# Editing a minibinder against a DUF4058 domain-containing protein

The target is a DUF4058 domain-containing protein from Cyanobacteriota.

Target sequence: MTSQPNFPGMNPYLERPDIWPEIHYGLISGLMRTLNPVLNPKYRAAVDKRVYLDSVLVGIPDTTVIQQTPNRTTTSTSAAVLSQPERVAIPMLEEVTERFLEIREVATRNVITVIEVLSPKNKRSGEGRSQYLKKRQTLLSSQTHLVEIDLLRSGESMPVQGGCIADYQILVSRANERPAAERYPFDLREPIPVFLLPLSAAEVEPAIDLAALLEQASQEAALDLVIDYSMPPEPPLSEDDMTWLDTLR

Starting binder sequence: SDAWIDAYLKQLRRIAAQIAAAKRDLDDDDDDGGDRDRRRYERAKAVFAAMWPRFQTRLKRWLASQ

Backbone model:
Amino acid sequence: MTSQPNFPGMNPYLERPDIWPEIHYGLISGLMRTLNPVLNPKYRAAVDKRVYLDSVLVGIPDTTVIQQTPNRTTTSTSAAVLSQPERVAIPMLEEVTERFLEIREVATRNVITVIEVLSPKNKRSGEGRSQYLKKRQTLLSSQTHLVEIDLLRSGESMPVQGGCIADYQILVSRANERPAAERYPFDLREPIPVFLLPLSAAEVEPAIDLAALLEQASQEAALDLVIDYSMPPEPPLSEDDMTWLDTLR
Amino acid sequence: SDAWIDAYLKQLRRIAAQIAAAKRDLDDDDDDGGDRDRRRYERAKAVFAAMWPRFQTRLKRWLASQ
Repeated sequence: MTSQPNFPGMNPYLERPDIWPEIHYGLISGLMRTLNPVLNPKYRAAVDKRVYLDSVLVGIPDTTVIQQTPNRTTTSTSAAVLSQPERVAIPMLEEVTERFLEIREVATRNVITVIEVLSPKNKRSGEGRSQYLKKRQTLLSSQTHLVEIDLLRSGESMPVQGGCIADYQILVSRANERPAAERYPFDLREPIPVFLLPLSAAEVEPAIDLAALLEQASQEAALDLVIDYSMPPEPPLSEDDMTWLDTLR
Repeated sequence: SDAWIDAYLKQLRRIAAQIAAAKRDLDDDDDDGGDRDRRRYERAKAVFAAMWPRFQTRLKRWLASQ
């Protein structure tokens, strides 16, 4: 296996949909672990979840489903001359669990800040995006601060007004400053920015080193055993970014 | 490869520009925006202060490996 390139920021190989859930878990867990020592006892970082039903992959072999022959014109004798039922697949519902972090004030039990790490389901059409946008709308209308971490190049970004096009972004939305928010856009070739965890307006806000958390999450999941760095990442990079990546090898 | 150095410096310059912009807004305030602009300015400085040691540590490691 080829060694990991020396990425200055995000590792684009981590965005592969079958790998990202392990990174997502590691980032949420790492945030809880590193924030609690600086937040306690006034605040507690706590993992919470949302659960919804989604119409997802069918467990039937695909070749049977796709062998519909809508007509046959002449060159073979076929049972299709007889009227036959069309083979279809029924959409099946699957329970999806998505985790996020809450910063809770211990004395009041109020949720002060929500930290969301986006998953591919949040950025493509479907129930995962619908559920996330609904929660986002509710949070943005409340007194709860939002940190929205988007380390995924593919899919549709969460709506903001203004800002530049970027590969990745971190949105920090303080309820007391809405509709204004801080957006940290960055591209593949840039370091992951440090940002501050919103707390009450008068408090000193701790810094979050997302790059260190990402490195730790990758190491803990032993992802270098799974990623073949000699192959292009998924999702693919532009030709220019792939050329740049080759200079790191 | 040293391409990461330019990337880090570019980001630090962007944050420095944000500090300068926030300082201008703070200096130009009427009374209604002063606390908000003060906090924005202090946050931008705190982000820079957190990023700078990360750059220094990474640079030291890279230089030692050359």

All structures and binding effects here are computed estimates that only experiments could confirm.

## Round 1

What does the binder edit A3→T do?

Prediction: Predicted affinity holds about level. In helix 1, alanine grazes target W244, and threonine adds only a faint touch on target L248, apparently too little to matter. The starting design remains the parent sequence, on which the next edits are made.

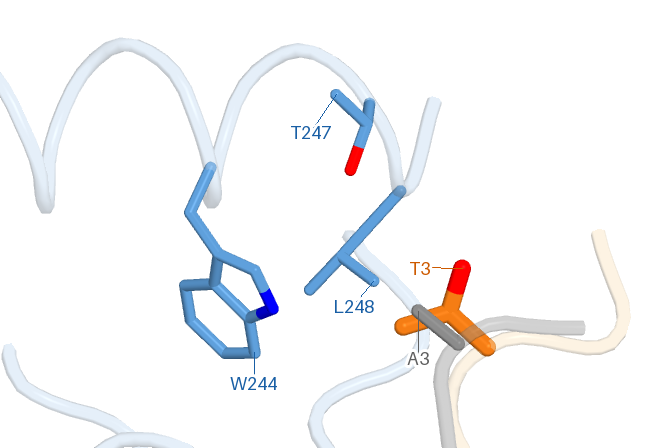
A3→T beside target W244, T247 and L248, with the old side chain gray, the new one orange and target residues blue. Throughout, dashed lines are the polar contacts of just the one model drawn; a bond that most other predictions lack is treated as absent in the text.

## Round 2

How do A7→L and Q11→I fare together?

Prediction: Predicted affinity falls sharply. In the parent's first helix, A7 rests against target P8, while Q11 contacts target P191 and P193 and hydrogen-bonds to the P191 backbone. The variant cannot be placed reliably. Isoleucine's side chain cannot make that bond and leucine may crowd its site, but their effects are not separated.

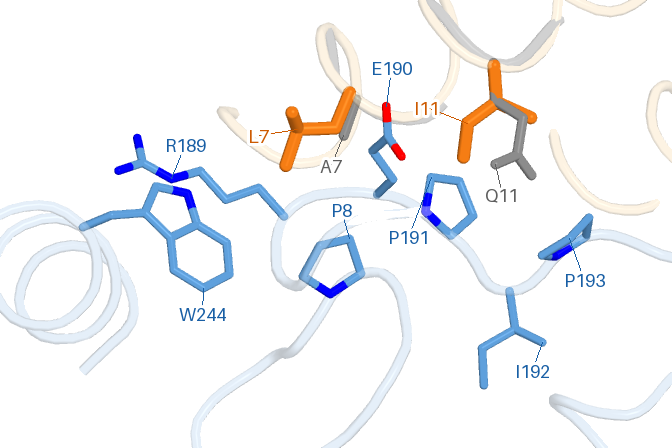
A7→L and Q11→I overlaid on the parent pose, near target P8, P191 and P193.

## Round 3

What follows from S1→T with R39→L?

Prediction: The pair lowers predicted affinity. At the binder's N-terminus, threonine still brushes target T247 but no longer L248. In helix 2, leucine trades faint contacts with target N176 and E177 for one with A202. Binder R43 also switches a salt bridge from target E182 to E205, so a disturbed charge network may contribute.

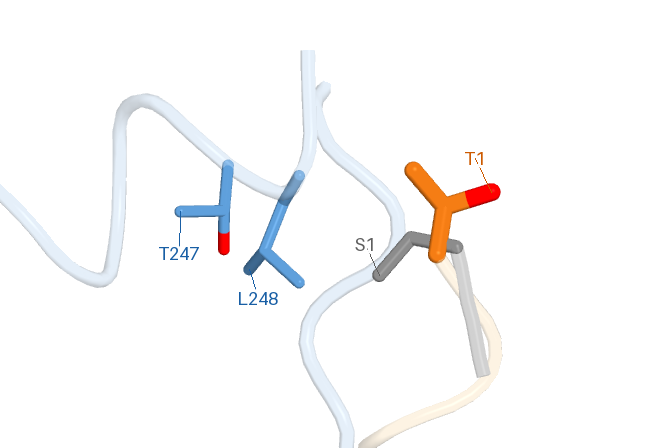
S1→T beside target T247 and L248.

## Round 4

What happens with S1→D and R54→Y?

Prediction: There is a large fall in predicted affinity. Binder S1 only skims the target, whereas R54, in helix 2, lies against target V194 and forms a salt bridge with D209. Both edits make the binder more negative, but without a dependable pose the cause stays open.

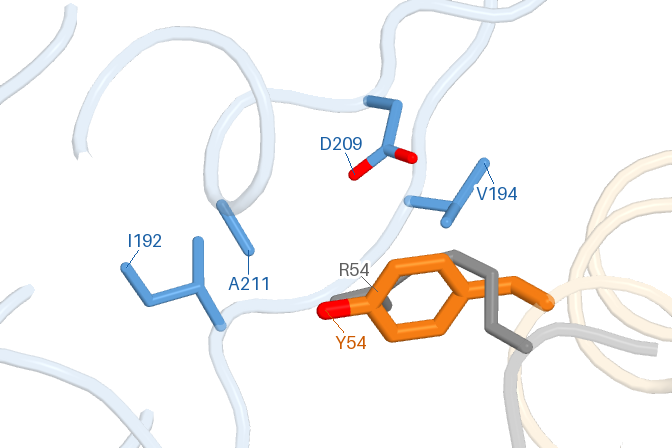
R54→Y near target V194, D209 and A211.

## Round 5

How does A46→G affect the design?

Prediction: Predicted affinity falls. Alanine's methyl group, on helix 2, sits against target L196, and glycine keeps no stable contact. The lost hydrophobic packing and glycine's tendency to loosen helices are both plausible causes.

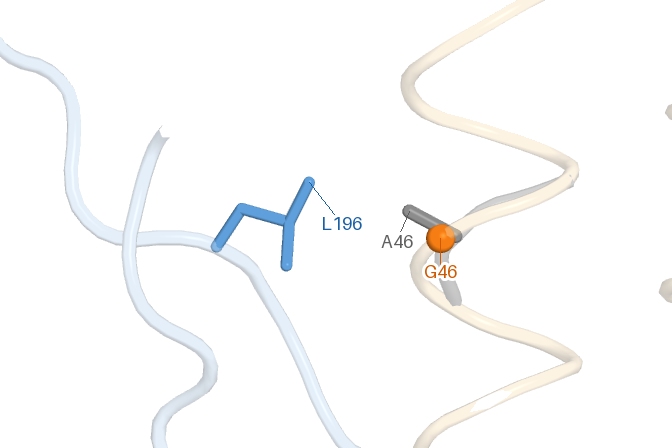
A46→G opposite target L196.

## Round 6

What is the effect of A7→E?

Prediction: Predicted affinity falls steeply. Binder position 7 gives up its contact with target P8 and meets R189 instead, without forming a salt bridge. A small nonpolar group probably suits the proline ring better than a long, charged one.

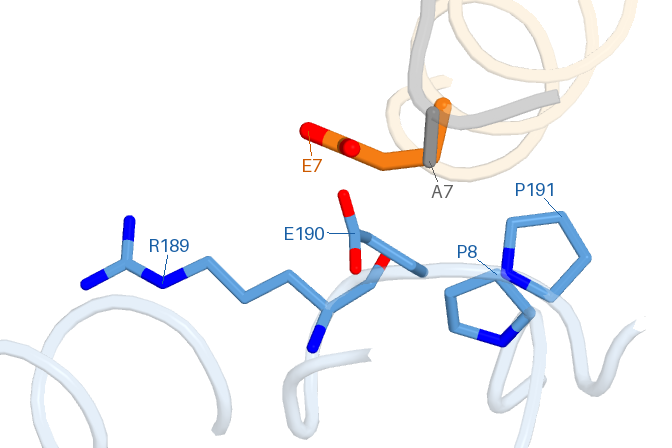
A7→E among target P8, R189, E190 and P191.

## Round 7

Where do Y8→I and R36→Q lead?

Prediction: Predicted affinity is essentially unchanged, and the parent sequence stays. Isoleucine preserves tyrosine's packing between helix 1 and target P191, suggesting that an aromatic ring is optional. In helix 2, glutamine lets go of target E177, with no evident net cost to the pair.

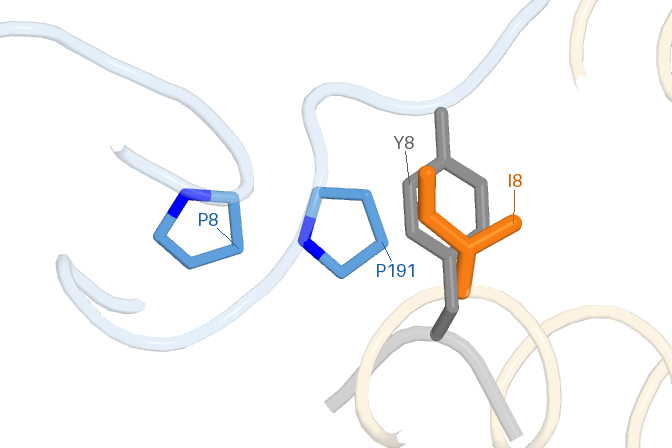
Y8→I near target P8 and P191.

## Round 8

What do R14→M and A46→F do together?

Prediction: They bring a steep fall in predicted affinity, and no trustworthy pose emerges. Methionine cannot keep the salt bridge from helix 1 to target E190, and phenylalanine may be too bulky where alanine meets target L196. Either edit could be responsible.

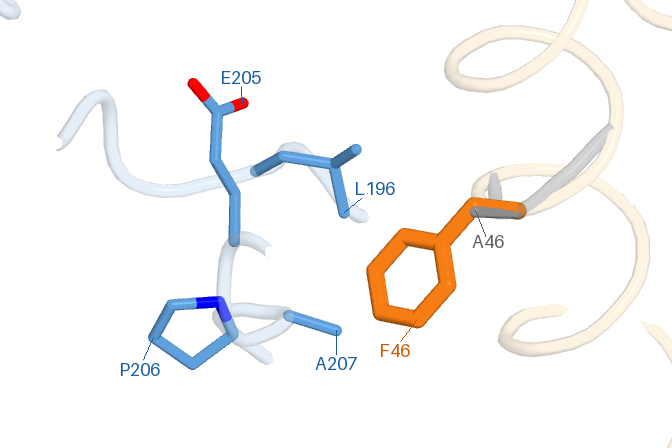
A46→F overlaid on the parent pose, near target L196, E205 and A207.

## Round 9

How does the design respond to R43→P and A50→Q?

Prediction: Its predicted affinity falls far, and its placement becomes uncertain. In the parent's second helix, R43 forms salt bridges with target E177 and E182 and lies along R174 and L196, while binder A50 meets target V194. Proline removes the charge and may kink the helix, and glutamine adds polar bulk beside a nonpolar residue.

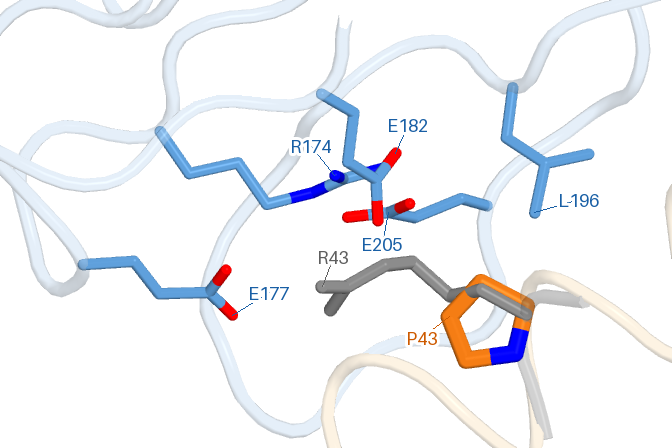
R43→P overlaid on the parent pose, near target R174, E177, E182 and L196.

## Round 10

What comes of A3→Q with R13→E?

Prediction: Predicted affinity rises, and this variant becomes the parent sequence. Where alanine hardly reaches target W244, glutamine's longer, polar side chain hydrogen-bonds to both W244 and T247. Binder position 13, also in helix 1, has no lasting target contact before or after. The new bonds are the likelier explanation, though the charge reversal may contribute.

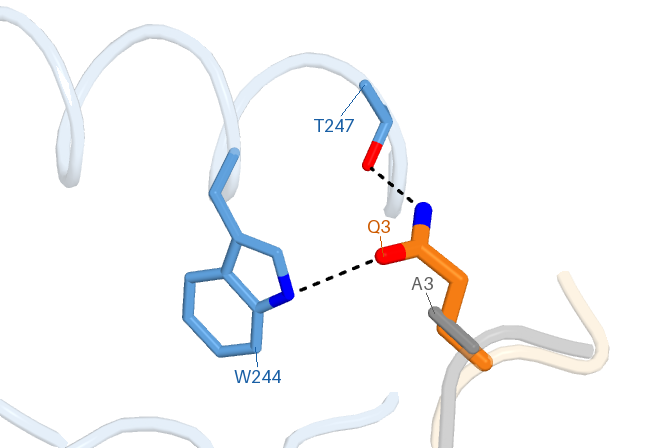
A3→Q beside target W244 and T247.

## Round 11

How do R14→W and R39→M fare?

Prediction: Predicted affinity falls heavily. Binder R14 loses its salt bridge to target E190, and binder R39 its light touch on target N176 and E177. Neither replacement holds a contact, which suggests that these acidic sites prefer positive charge to hydrophobic bulk.

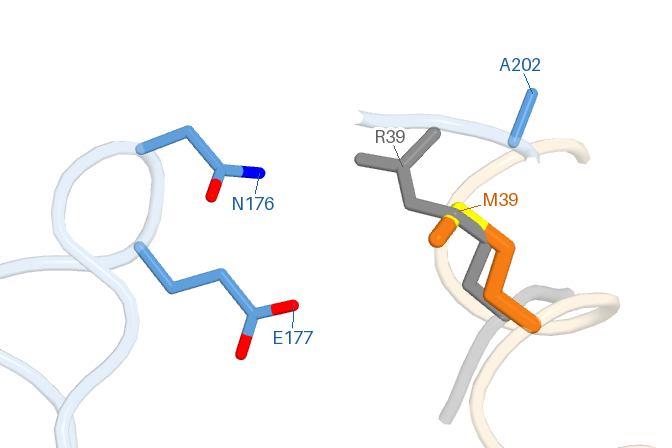
R39→M near target N176, E177 and A202.

## Round 12

What happens with R43→Y and A46→R?

Prediction: A large fall in predicted affinity follows, with no reliable pose. Tyrosine cannot reproduce the salt bridges to target E177 and E182. Arginine at binder position 46 evidently does not compensate, perhaps because it puts a long, charged chain beside target L196.

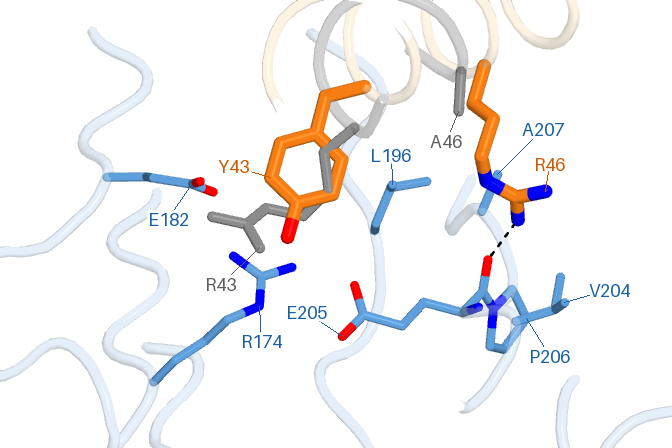
R43→Y and A46→R near target R174, E182, L196 and E205.

## Round 13

What is the effect of Q3→L with R54→K?

Prediction: Predicted affinity falls sharply, and the binder's position is unresolved. Leucine's side chain cannot hydrogen-bond to target W244 or T247. Lysine keeps the charge that pairs with target D209, so the lost bonds are a reasonable suspect, although neither edit is tested alone.

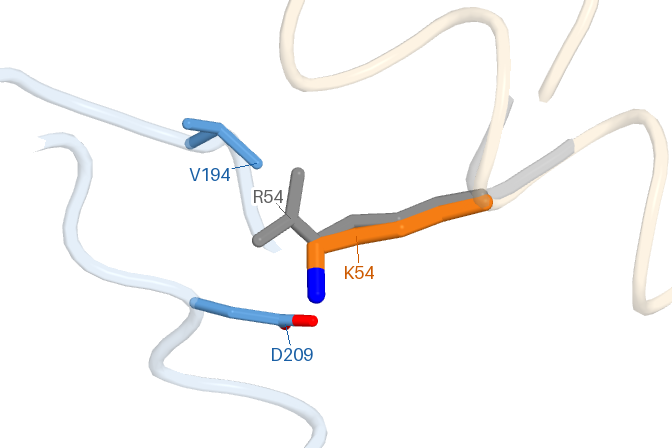
R54→K overlaid on the parent pose, beside target V194 and D209.

## Round 14

What does R58→M do?

Prediction: This edit sends predicted affinity far down. From helix 2, arginine hydrogen-bonds to target N6 and the backbone of F7 and P8. Methionine has no side-chain donor and merely grazes P8. The lost bonds probably outweigh a new salt bridge between binder R61 and target E215.

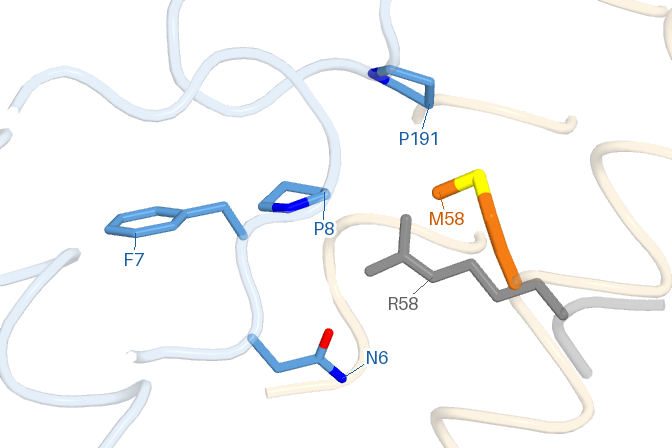
R58→M beside target N6, F7 and P8.

## Round 15

How does R54→A affect the design?

Prediction: Predicted affinity rises, and the edit joins the parent sequence. Alanine gives up the packing against target V194 and the salt bridge to D209, which it now only brushes. Elsewhere, the backbone of binder S1 gains a hydrogen bond to target N6, and binder Q3 gains one to the target's T247 backbone, along with packing against L248. The smaller side chain may let the binder settle more favorably.

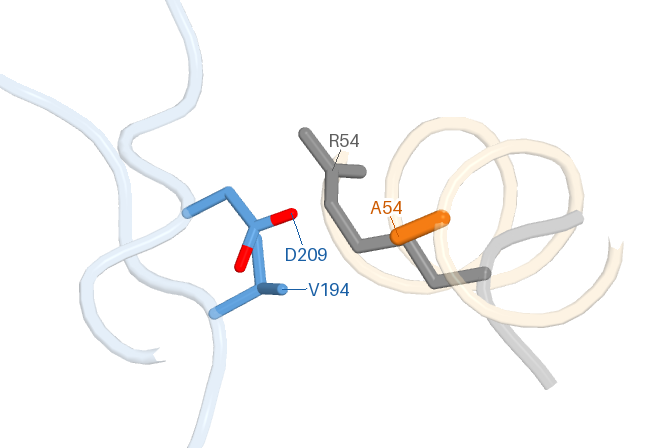
R54→A beside target V194 and D209.

## Round 16

Where do Q3→R and R43→Y lead?

Prediction: Predicted affinity falls, and the binder adopts another pose. Its position 3 leaves target W244, T247 and L248 for salt bridges with D187 and E190. Its position 43 abandons target E177 and E182 to lie against V38 and V204. The new contacts seem a poor exchange for the old arrangement.

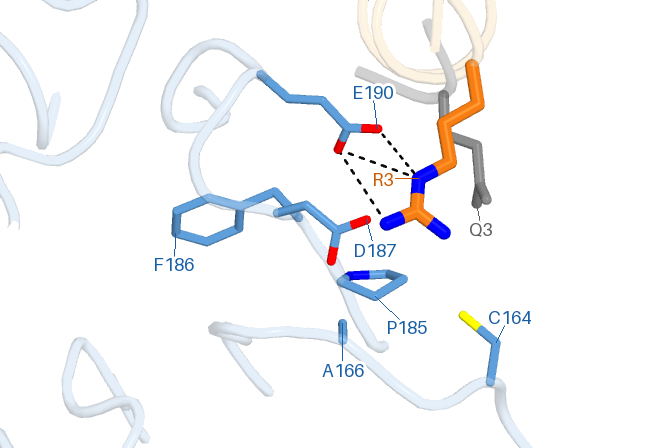
Q3→R near target P185, D187 and E190, with the old binder overlaid on the new pose.

## Round 17

What follows from Q11→R with M51→L?

Prediction: Together they raise predicted affinity and enter the parent sequence. Like glutamine, arginine rests against target P191 and hydrogen-bonds to its backbone. In helix 2, leucine takes over methionine's hydrophobic contact with target V194. Some contacts elsewhere are lost, so the contacts do not explain the gain, and neither edit can be credited alone.

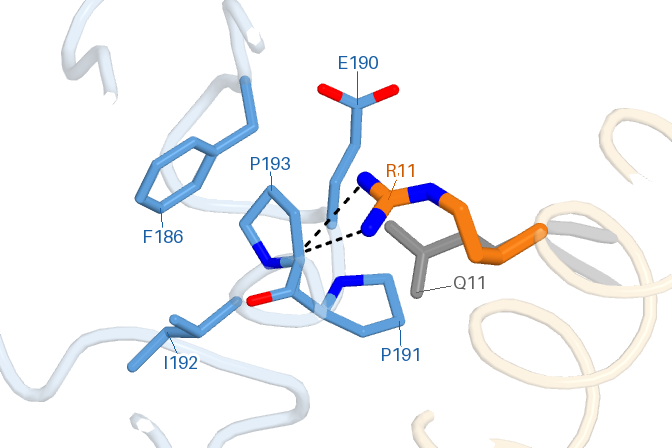
Q11→R near target E190, P191 and P193.

## Round 18

How does W4→H fare?

Prediction: The fall in predicted affinity is large, and the parent sequence is kept. Tryptophan in helix 1 lies against target P8, a typical pairing of aromatic and proline rings. Smaller, more polar histidine probably covers it less well, though the variant has no reliable pose to confirm this.

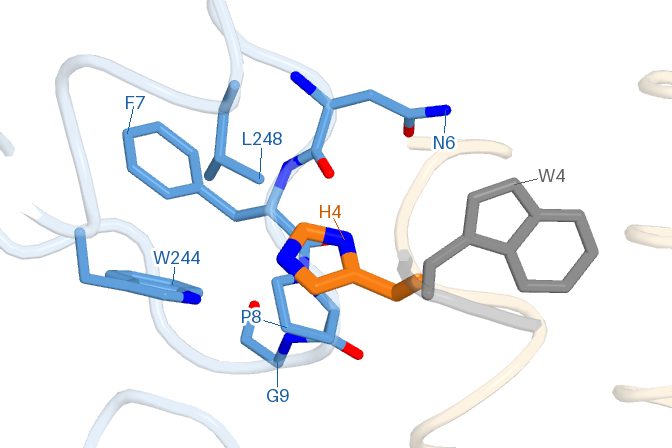
W4→H overlaid on the parent pose, near target N6, P8 and W244.

## What this target wants from a binder

The best design comes from round 17. It carries A3→Q, Q11→R, R13→E, M51→L and R54→A, and its predicted affinity is far above the start's.

Final sequence: SDQWIDAYLKRLERIAAQIAAAKRDLDDDDDDGGDRDRRRYERAKAVFAALWPAFQTRLKRWLASQ

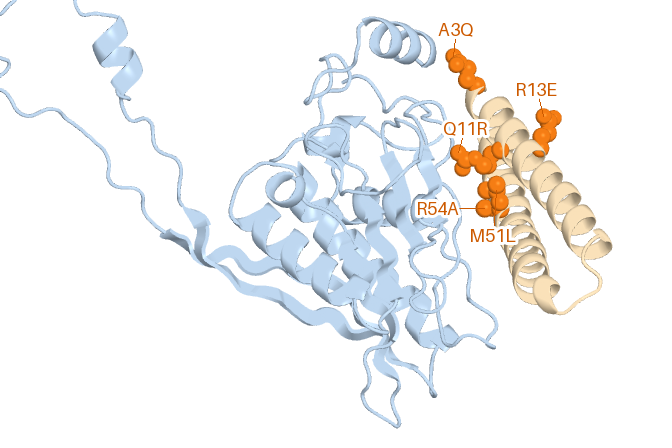
The final complex, with the target pale blue, the binder pale orange and side chains that differ from the start as orange spheres.

Single edits give the clearest lessons. Around the target's N6–P8 loop, the predictions favor a large aromatic at binder position 4, a small nonpolar residue at 7 and a hydrogen-bonding arginine at 58. They prefer alanine to glycine at 46, facing target L196, and alanine to arginine at 54, despite the lost salt bridge.

Paired edits give more tentative support to binder Q3 for bonding to target W244 and T247, and to a hydrogen-bond donor at 11 for the target's P191 backbone. They also point to hydrophobic residues at 8 and 51, against target P191 and V194, and arginines at 14 and 43 for target E190, E177 and E182.

The predictions disfavor replacing these polar anchors with hydrophobic side chains, or placing histidine at 4 or glutamate at 7. Bulky residues at 46 and proline within helix 2 also look best avoided.